The target was a YrhA family protein from Hymenobacter.

Target sequence: MNSTIQHLLAAVLLDQTEAKEPQQAALPKAEQEAFGHRVAQLFEYALPLSYLDILGQTDGLDCNGVVLYASRLYTKNERFSLQGFVEANILLRGYQPNRYFLYFAESGMDFYRHNLQTGKFEISARIGGTVFDSFETAEELFTQVLNHILGKYGEEEDDDK

Starting minibinder sequence: MLTKEEVIKKLDRALQIAYEGGIKNFTREDRKELSDIGRKITLYIIFNPDEIDEELKEKIKRFLELLEEAIGGKIDEEFKEYLKK

This is the structural model for those sequences.
Amino acid sequence: MNSTIQHLLAAVLLDQTEAKEPQQAALPKAEQEAFGHRVAQLFEYALPLSYLDILGQTDGLDCNGVVLYASRLYTKNERFSLQGFVEANILLRGYQPNRYFLYFAESGMDFYRHNLQTGKFEISARIGGTVFDSFETAEELFTQVLNHILGKYGEEEDDDK
Amino acid sequence: MLTKEEVIKKLDRALQIAYEGGIKNFTREDRKELSDIGRKITLYIIFNPDEIDEELKEKIKRFLELLEEAIGGKIDEEFKEYLKK
């Protein structure tokens, strides 16, 4: 796993522990492979290894208003539901302009997606499709997902001085 | 997908959270709930653009301003113009 992602993910999981929030179980390797095959079958898409690496430690996240999609939809009760990658993409791609994207994460303001036309990973507005950030790699996108969970939406400057 | 009535209830709930906690004092749980509401509201808008009357537009505008303050991110400029109509 990318060392930056590993560091940030450890911080996210610690934050969940300190907040006494339930954590998703690690997705076993065999289930990561089965999930990857299902995505390839449904979307003709190979999941980024960095995404599977994160799921291998926690099968999805719902933390600080940011959702990283899990390998499947989890429905526990009216207070706990964690969206799955397949379910999210079937829903979102029901709107025709969204069919050029695969979505990995979301917040109330943003989508975190792969643009299949350009090959770029993007952070975009939920409505209107404005792209706020664009990256060459999945690792960069997931770094920002984890940064946003930790409240880091911009410069890594020390703003609390 | 939410109905229009459910959307209005969610928007009213979001405004209540802001009034009770103050705009700059959102808790971890408030941020999660506001984000969840944002996800549901914007999904409704994407699939039901013709159902949005003037009263609903004003509530959505207020909510997005609160959500931007609570969790960061930016509101699309073309969508801001849509809400002014």

All structures and outcomes were computed rather than measured, with effects on binding inferred from the interfaces of predicted complexes.

## Candidate 1: R28K

The starting design served as the reference, the best binder so far. Its R28, in helix 2, formed salt bridges with target D15 and E21, touched A19 and hydrogen-bonded to N64. R28K left predicted binding essentially unchanged and was not kept. Lysine lost E21 but retained the other partners, suggesting that either basic side chain could serve this acidic patch.

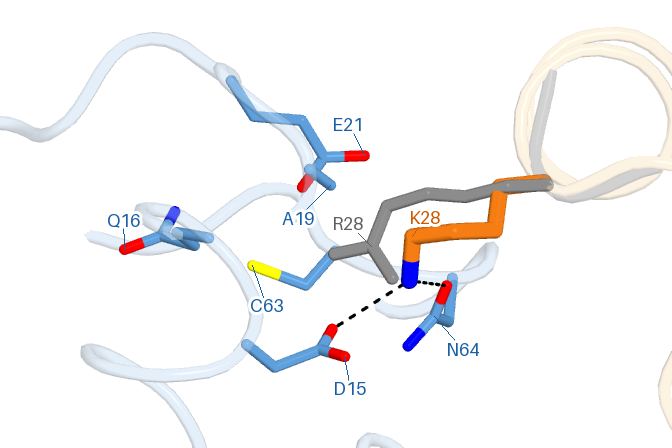
R28K near target D15, A19, E21 and N64, with the old side chain gray, the new one orange and target residues blue. Throughout, dashed lines are the polar contacts of just the one model drawn; some don't hold up in repeat predictions, and the text doesn't count them.

## Candidate 2: I46M and K74R

Binder I46, in helix 2, lay against target Y95, and the loop residue K74 against target F132. Together, I46M and K74R were predicted to boost binding, and this candidate became the reference. Methionine reached target F111 as well as Y95, while arginine kept F132 and added a salt bridge to D133. A longer, flexible hydrophobic chain and a new charge pair were both plausible gains, but their shares could not be separated.

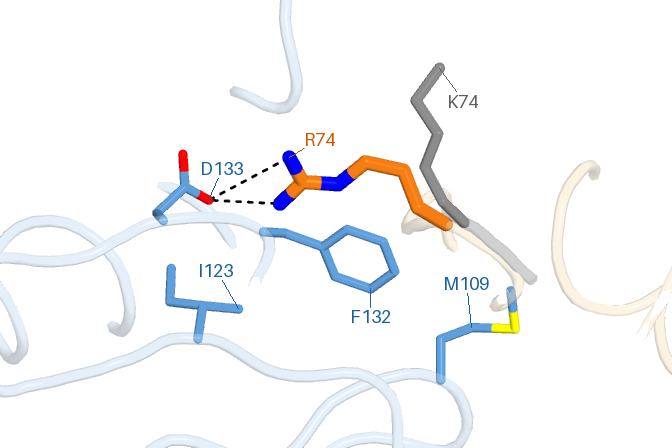
K74R beside target F132 and D133.

## Candidate 3: T42D and M46Y

In helix 2, T42 hydrogen-bonded to target R126 and touched I127, while M46 spanned target Y95 and F111. The candidate carrying T42D and M46Y scored below the reference and was dropped. Aspartate formed a salt bridge with R126 but left I127, and tyrosine lost F111. The new charge pair may not have repaid the lost nonpolar contact, though either mutation could have been responsible.

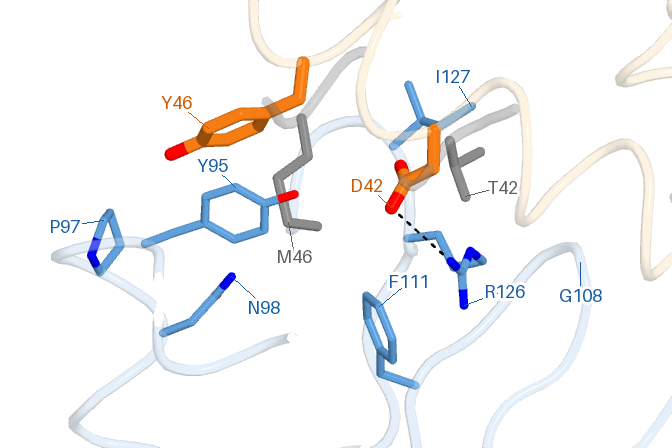
T42D and M46Y with target Y95, F111, R126 and I127.

## Candidate 4: L67K

L67, in binder helix 3, rested on target G108 and M109. L67K was predicted to diminish binding sharply, so leucine stayed. Lysine only grazed G108, binder S35 lost its hydrogen bonds to the backbone of target G65 and G108, and binder I71 came away from M109. A charge probably suited this close nonpolar fit poorly, disturbing its neighbors despite a few new contacts elsewhere.

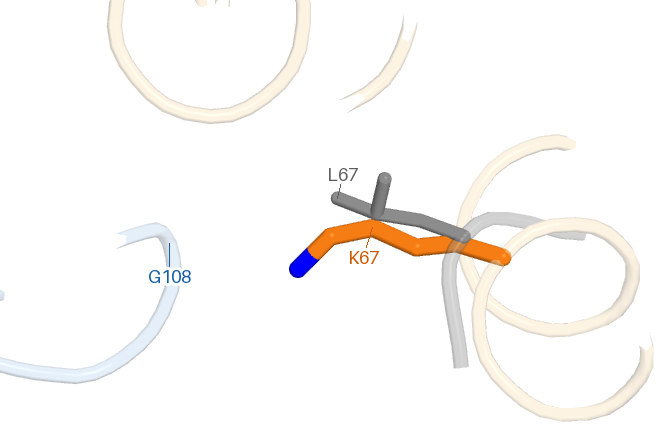
L67K near target G108, with the earlier binder superimposed on the new pose.

## Candidate 5: I71F and F79Y

Binder I71, in helix 3, contacted target M109, and F79, in helix 4, contacted target I127. With I71F and F79Y, the candidate scored below the reference, and neither was retained. Tyrosine preserved the I127 contact, whereas phenylalanine only brushed target N64, G65, M109 and Y153. The weakened packing on M109 made I71F the likelier cause.

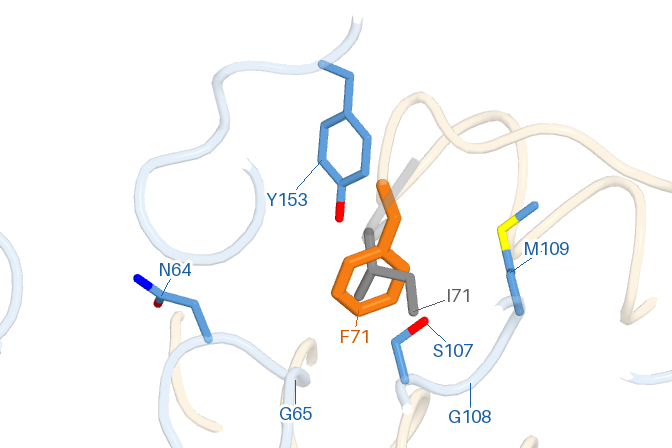
I71F among target N64, G65, M109 and Y153.

## Candidate 6: R28Y and M46W

R28Y replaced the arginine paired with target D15 and E21, and M46W replaced the methionine on target Y95 and F111. The combination was predicted to diminish binding and was set aside. Tyrosine lay against target A19, E21 and N64 without any salt bridge. Tryptophan added target L92, but binder F47 lost target G94. The missing charge, the bulky ring or both may have outweighed the extra packing.

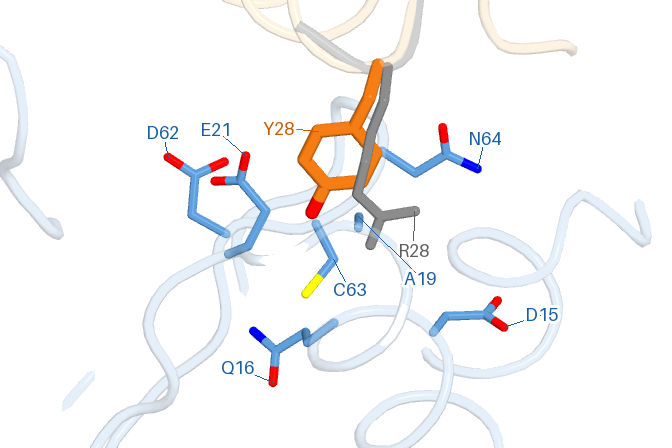
R28Y facing target D15, A19, E21 and N64.

## Candidate 7: D76E and F79V

The binder loop residue D76 touched target G128 and hydrogen-bonded to T130, close to where F79 covered target I127. The D76E and F79V candidate scored below the reference and was discarded. Glutamate touched T130 and F132 but lacked the hydrogen bond. Valine scarcely reached I127, and binder I45 lost that contact too. Both mutations apparently loosened the hold on this target loop, so neither could be singled out.

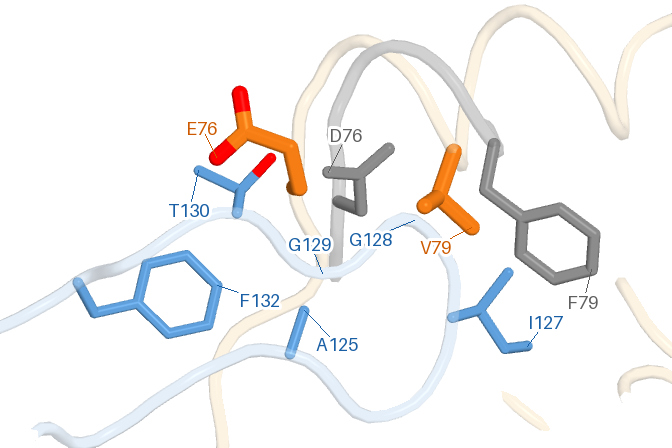
D76E and F79V along target I127, G128, T130 and F132.

## Candidate 8: E54K and E68S

Both mutations fell in helix 3, where E54 had no stable target contact and E68 lay against target M109. E54K with E68S was predicted to boost binding, and the pair entered the reference. Lysine found no lasting partner, and serine made only glancing contact with M109. These contacts did not explain the gain, although shedding negative charge may have helped against an acidic target.

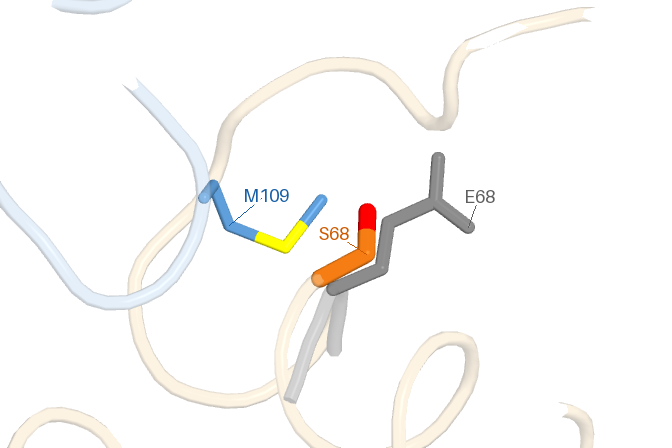
E68S next to target M109.

## Candidate 9: T42G

T42G removed the helix 2 side chain that hydrogen-bonded to target R126 and packed against it and I127. This candidate scored above the reference and replaced it. Glycine itself hardly met either residue, but binder L64 now reached target I127, S68 settled on M109, and D76 regained G128. Glycine usually destabilizes a helix, yet here the freed space may have let the surrounding surfaces fit better.

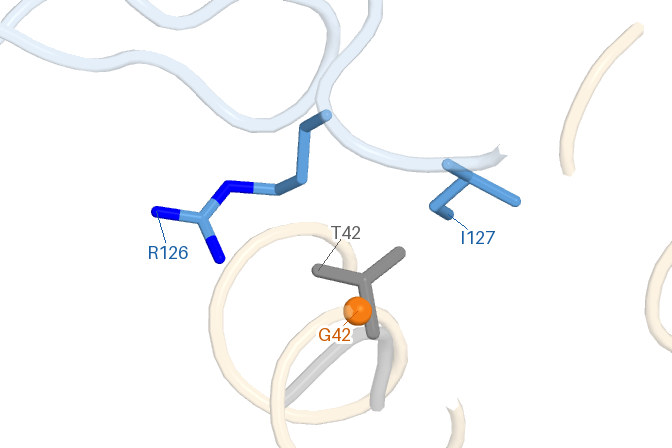
T42G opposite target R126 and I127.

## Candidate 10: R28E and I71V

R28 still paired with target D15 and E21, while I71 packed on target M109 and made a backbone hydrogen bond to Y153. Introducing R28E and I71V was predicted to diminish binding, and the reference stood. Glutamate gave up the salt bridges and instead hydrogen-bonded to the backbone of target N64. Valine kept the Y153 bond but lost M109. Reversing the charge beside an acidic patch and shortening a hydrophobic side chain could each have been costly.

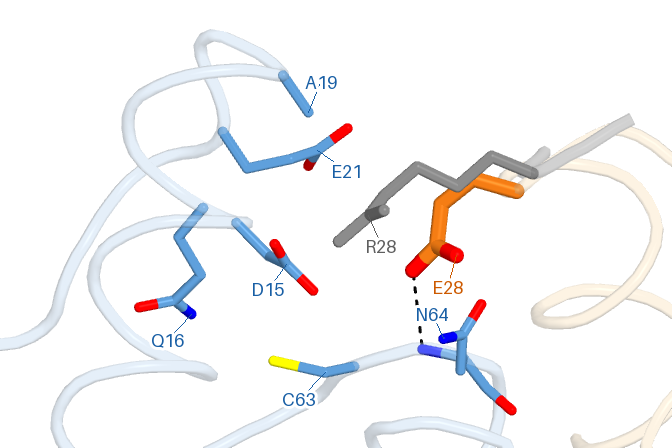
R28E near target D15, E21 and N64.

## Candidate 11: D50E

D50 sat in a binder loop with no persistent target contact. D50E scored level with the reference and was not adopted. Glutamate also stayed clear of the target, so little effect was to be expected from a change that conserved the charge.

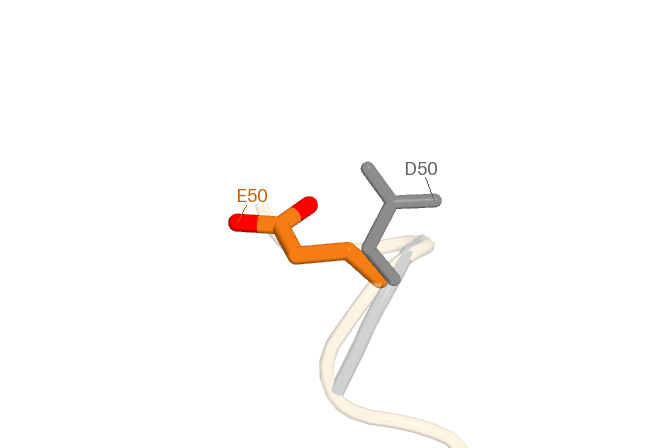
D50E, with no target residue close enough to be drawn.

## Candidate 12: R74V

Binder R74 lay on target F132 and formed a salt bridge with D133. R74V scored below the reference, so arginine remained. Valine still touched F132 but could not pair with D133. Because this mutation came alone, it suggested that the long, charged side chain offered something that nonpolar contact by itself did not.

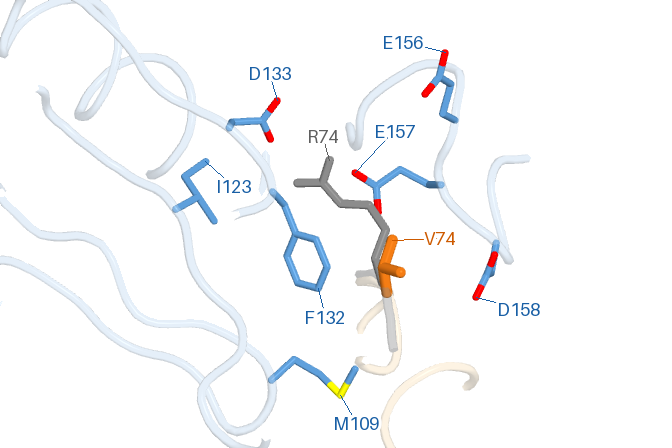
R74V beside target F132 and D133.

## Candidate 13: M46I and L67M

In the reference, M46 touched target L92, Y95 and F111, and L67 touched target G108 and M109. M46I combined with L67M was predicted to diminish binding greatly and was not carried forward. Isoleucine kept only Y95. Methionine at 67 retained leucine's partners, although binder S68 slipped off M109. Shorter reach at 46 was the more visible defect, but L67M could also have contributed.

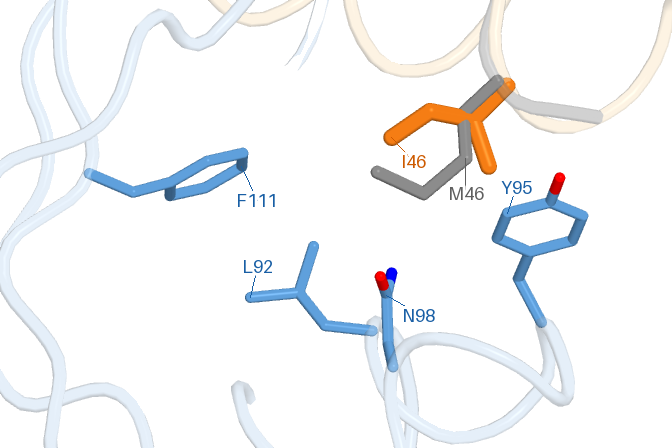
M46I with target L92, Y95 and F111.

## Candidate 14: R62K and F79Y

Binder R62, in helix 3, made no lasting target contact, while F79 lay across target I127 and G128. R62K and F79Y together made no appreciable difference to predicted binding, and the reference was kept. Lysine remained unengaged and tyrosine covered the same residues, consistent with both mutations being conservative.

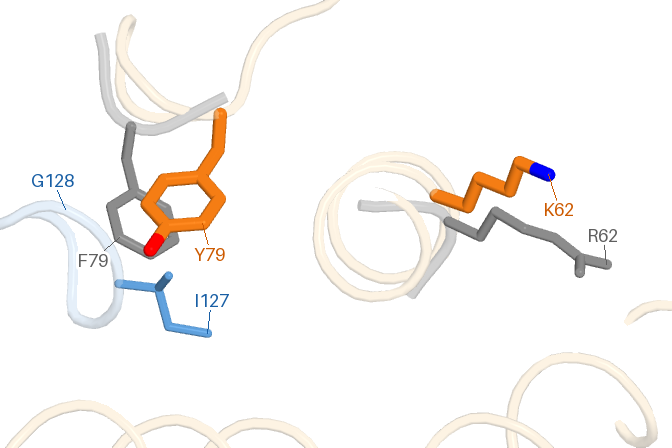
F79Y and R62K, shown with target I127 and G128.

## Candidate 15: F79Y

F79Y was next made alone, again changing the ring on target I127 and G128. It scored on a par with the reference and was not taken up. Tyrosine held both contacts, although binder D76 lost some packing on target A125 and T130. The added hydroxyl seemed to be tolerated, which also strengthened the case against I71F in candidate 5.

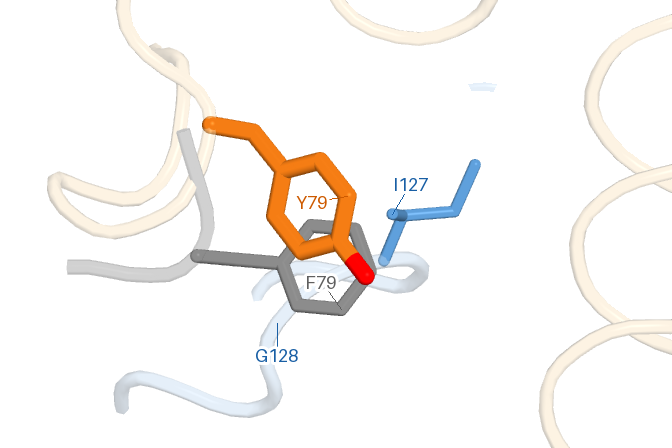
F79Y against target I127 and G128.

## Candidate 16: R39D and R74W

R39, in helix 2, packed against target E106, S107 and R126, with a backbone hydrogen bond to R126. R74 engaged target F132 and D133. The candidate with R39D and R74W scored far below the reference and was discarded. The binder shifted on the target, and its K32 lost a hydrogen bond to the backbone of target D62. Aspartate paired with R126 but sat near the like charge of E106, while tryptophan found no stable contact. Repulsion and the loss of both arginines' contacts probably combined, in unknown proportions.

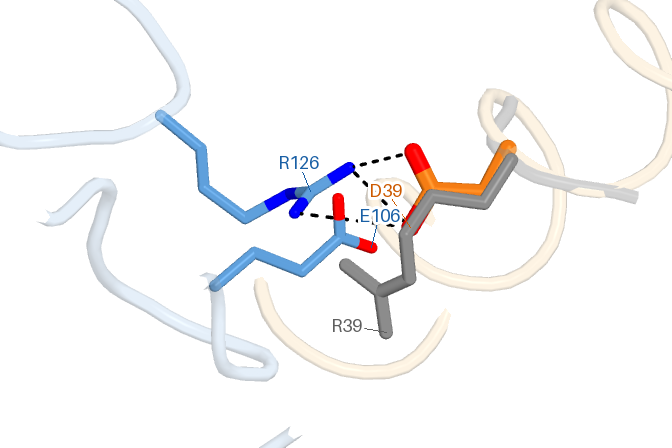
R39D near target E106 and R126, with the earlier binder superimposed on the new pose.

## Candidate 17: M46I and G73L

M46 lay against target L92, Y95 and F111, and the binder loop residue G73 only skimmed target M109 and Y153. M46I with G73L was predicted to diminish binding severely, and neither was kept. The complex could not be modelled with confidence, so no new contacts could be assigned. Isoleucine at 46 had allowed a defined pose in the starting design, which raised the possibility that leucine crowded the interface or strained the loop, but G73L was never tested alone.

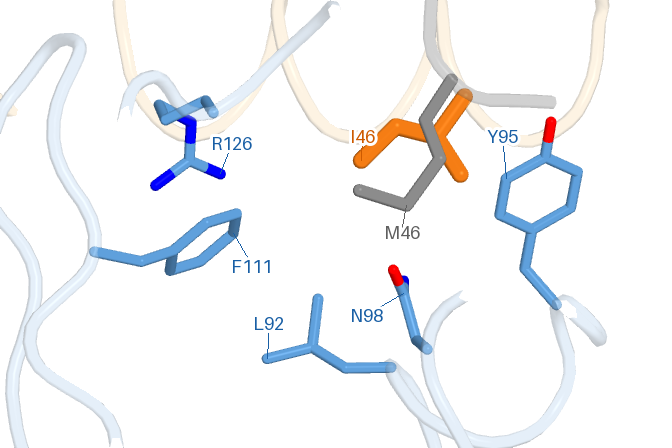
M46I near target L92, Y95 and F111.

## What the predictions favored

The best design overall was candidate 9, carrying T42G, I46M, E54K, E68S and K74R. It scored far above the starting design, and its interface was predicted with confidence.

Final sequence: MLTKEEVIKKLDRALQIAYEGGIKNFTREDRKELSDIGRKIGLYIMFNPDEIDKELKEKIKRFLELLSEAIGGRIDEEFKEYLKK

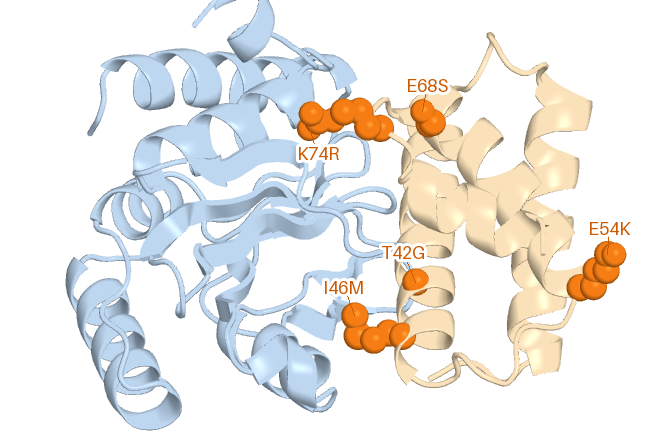
The final complex, with the target pale blue, the binder pale orange and side chains that differ from the start as orange spheres.

The predictions favored hydrophobic side chains matched to three target patches. Flexible methionine at binder position 46 spanned target L92, Y95 and F111, flanked by binder L43 and F47. Leucine at 67 and isoleucine at 71 covered the target's G108 and M109 patch. An aromatic ring at 79, either phenylalanine or tyrosine, covered target I127 alongside binder I45 and L64. Nearby, position 42 did best with no side chain at all.

Around these patches, the favored designs placed arginine or lysine at 28 for target D15, arginine at 74 for target F132 and D133, and arginine at 39 against target E106 and R126. Binder S35 hydrogen-bonded to the target backbone, and D76 to the loop around target T130. Replacing the glutamates at 54 and 68 was favored as a pair.

The clearest changes to avoid were lysine at 67 and valine at 74, each unfavorable on its own. Evidence from paired mutations also argued, less firmly, against acidic residues at 28, 39 and 42, isoleucine or aromatic rings at 46, resizing 71, lengthening 76, shrinking 79 and adding bulk at 73.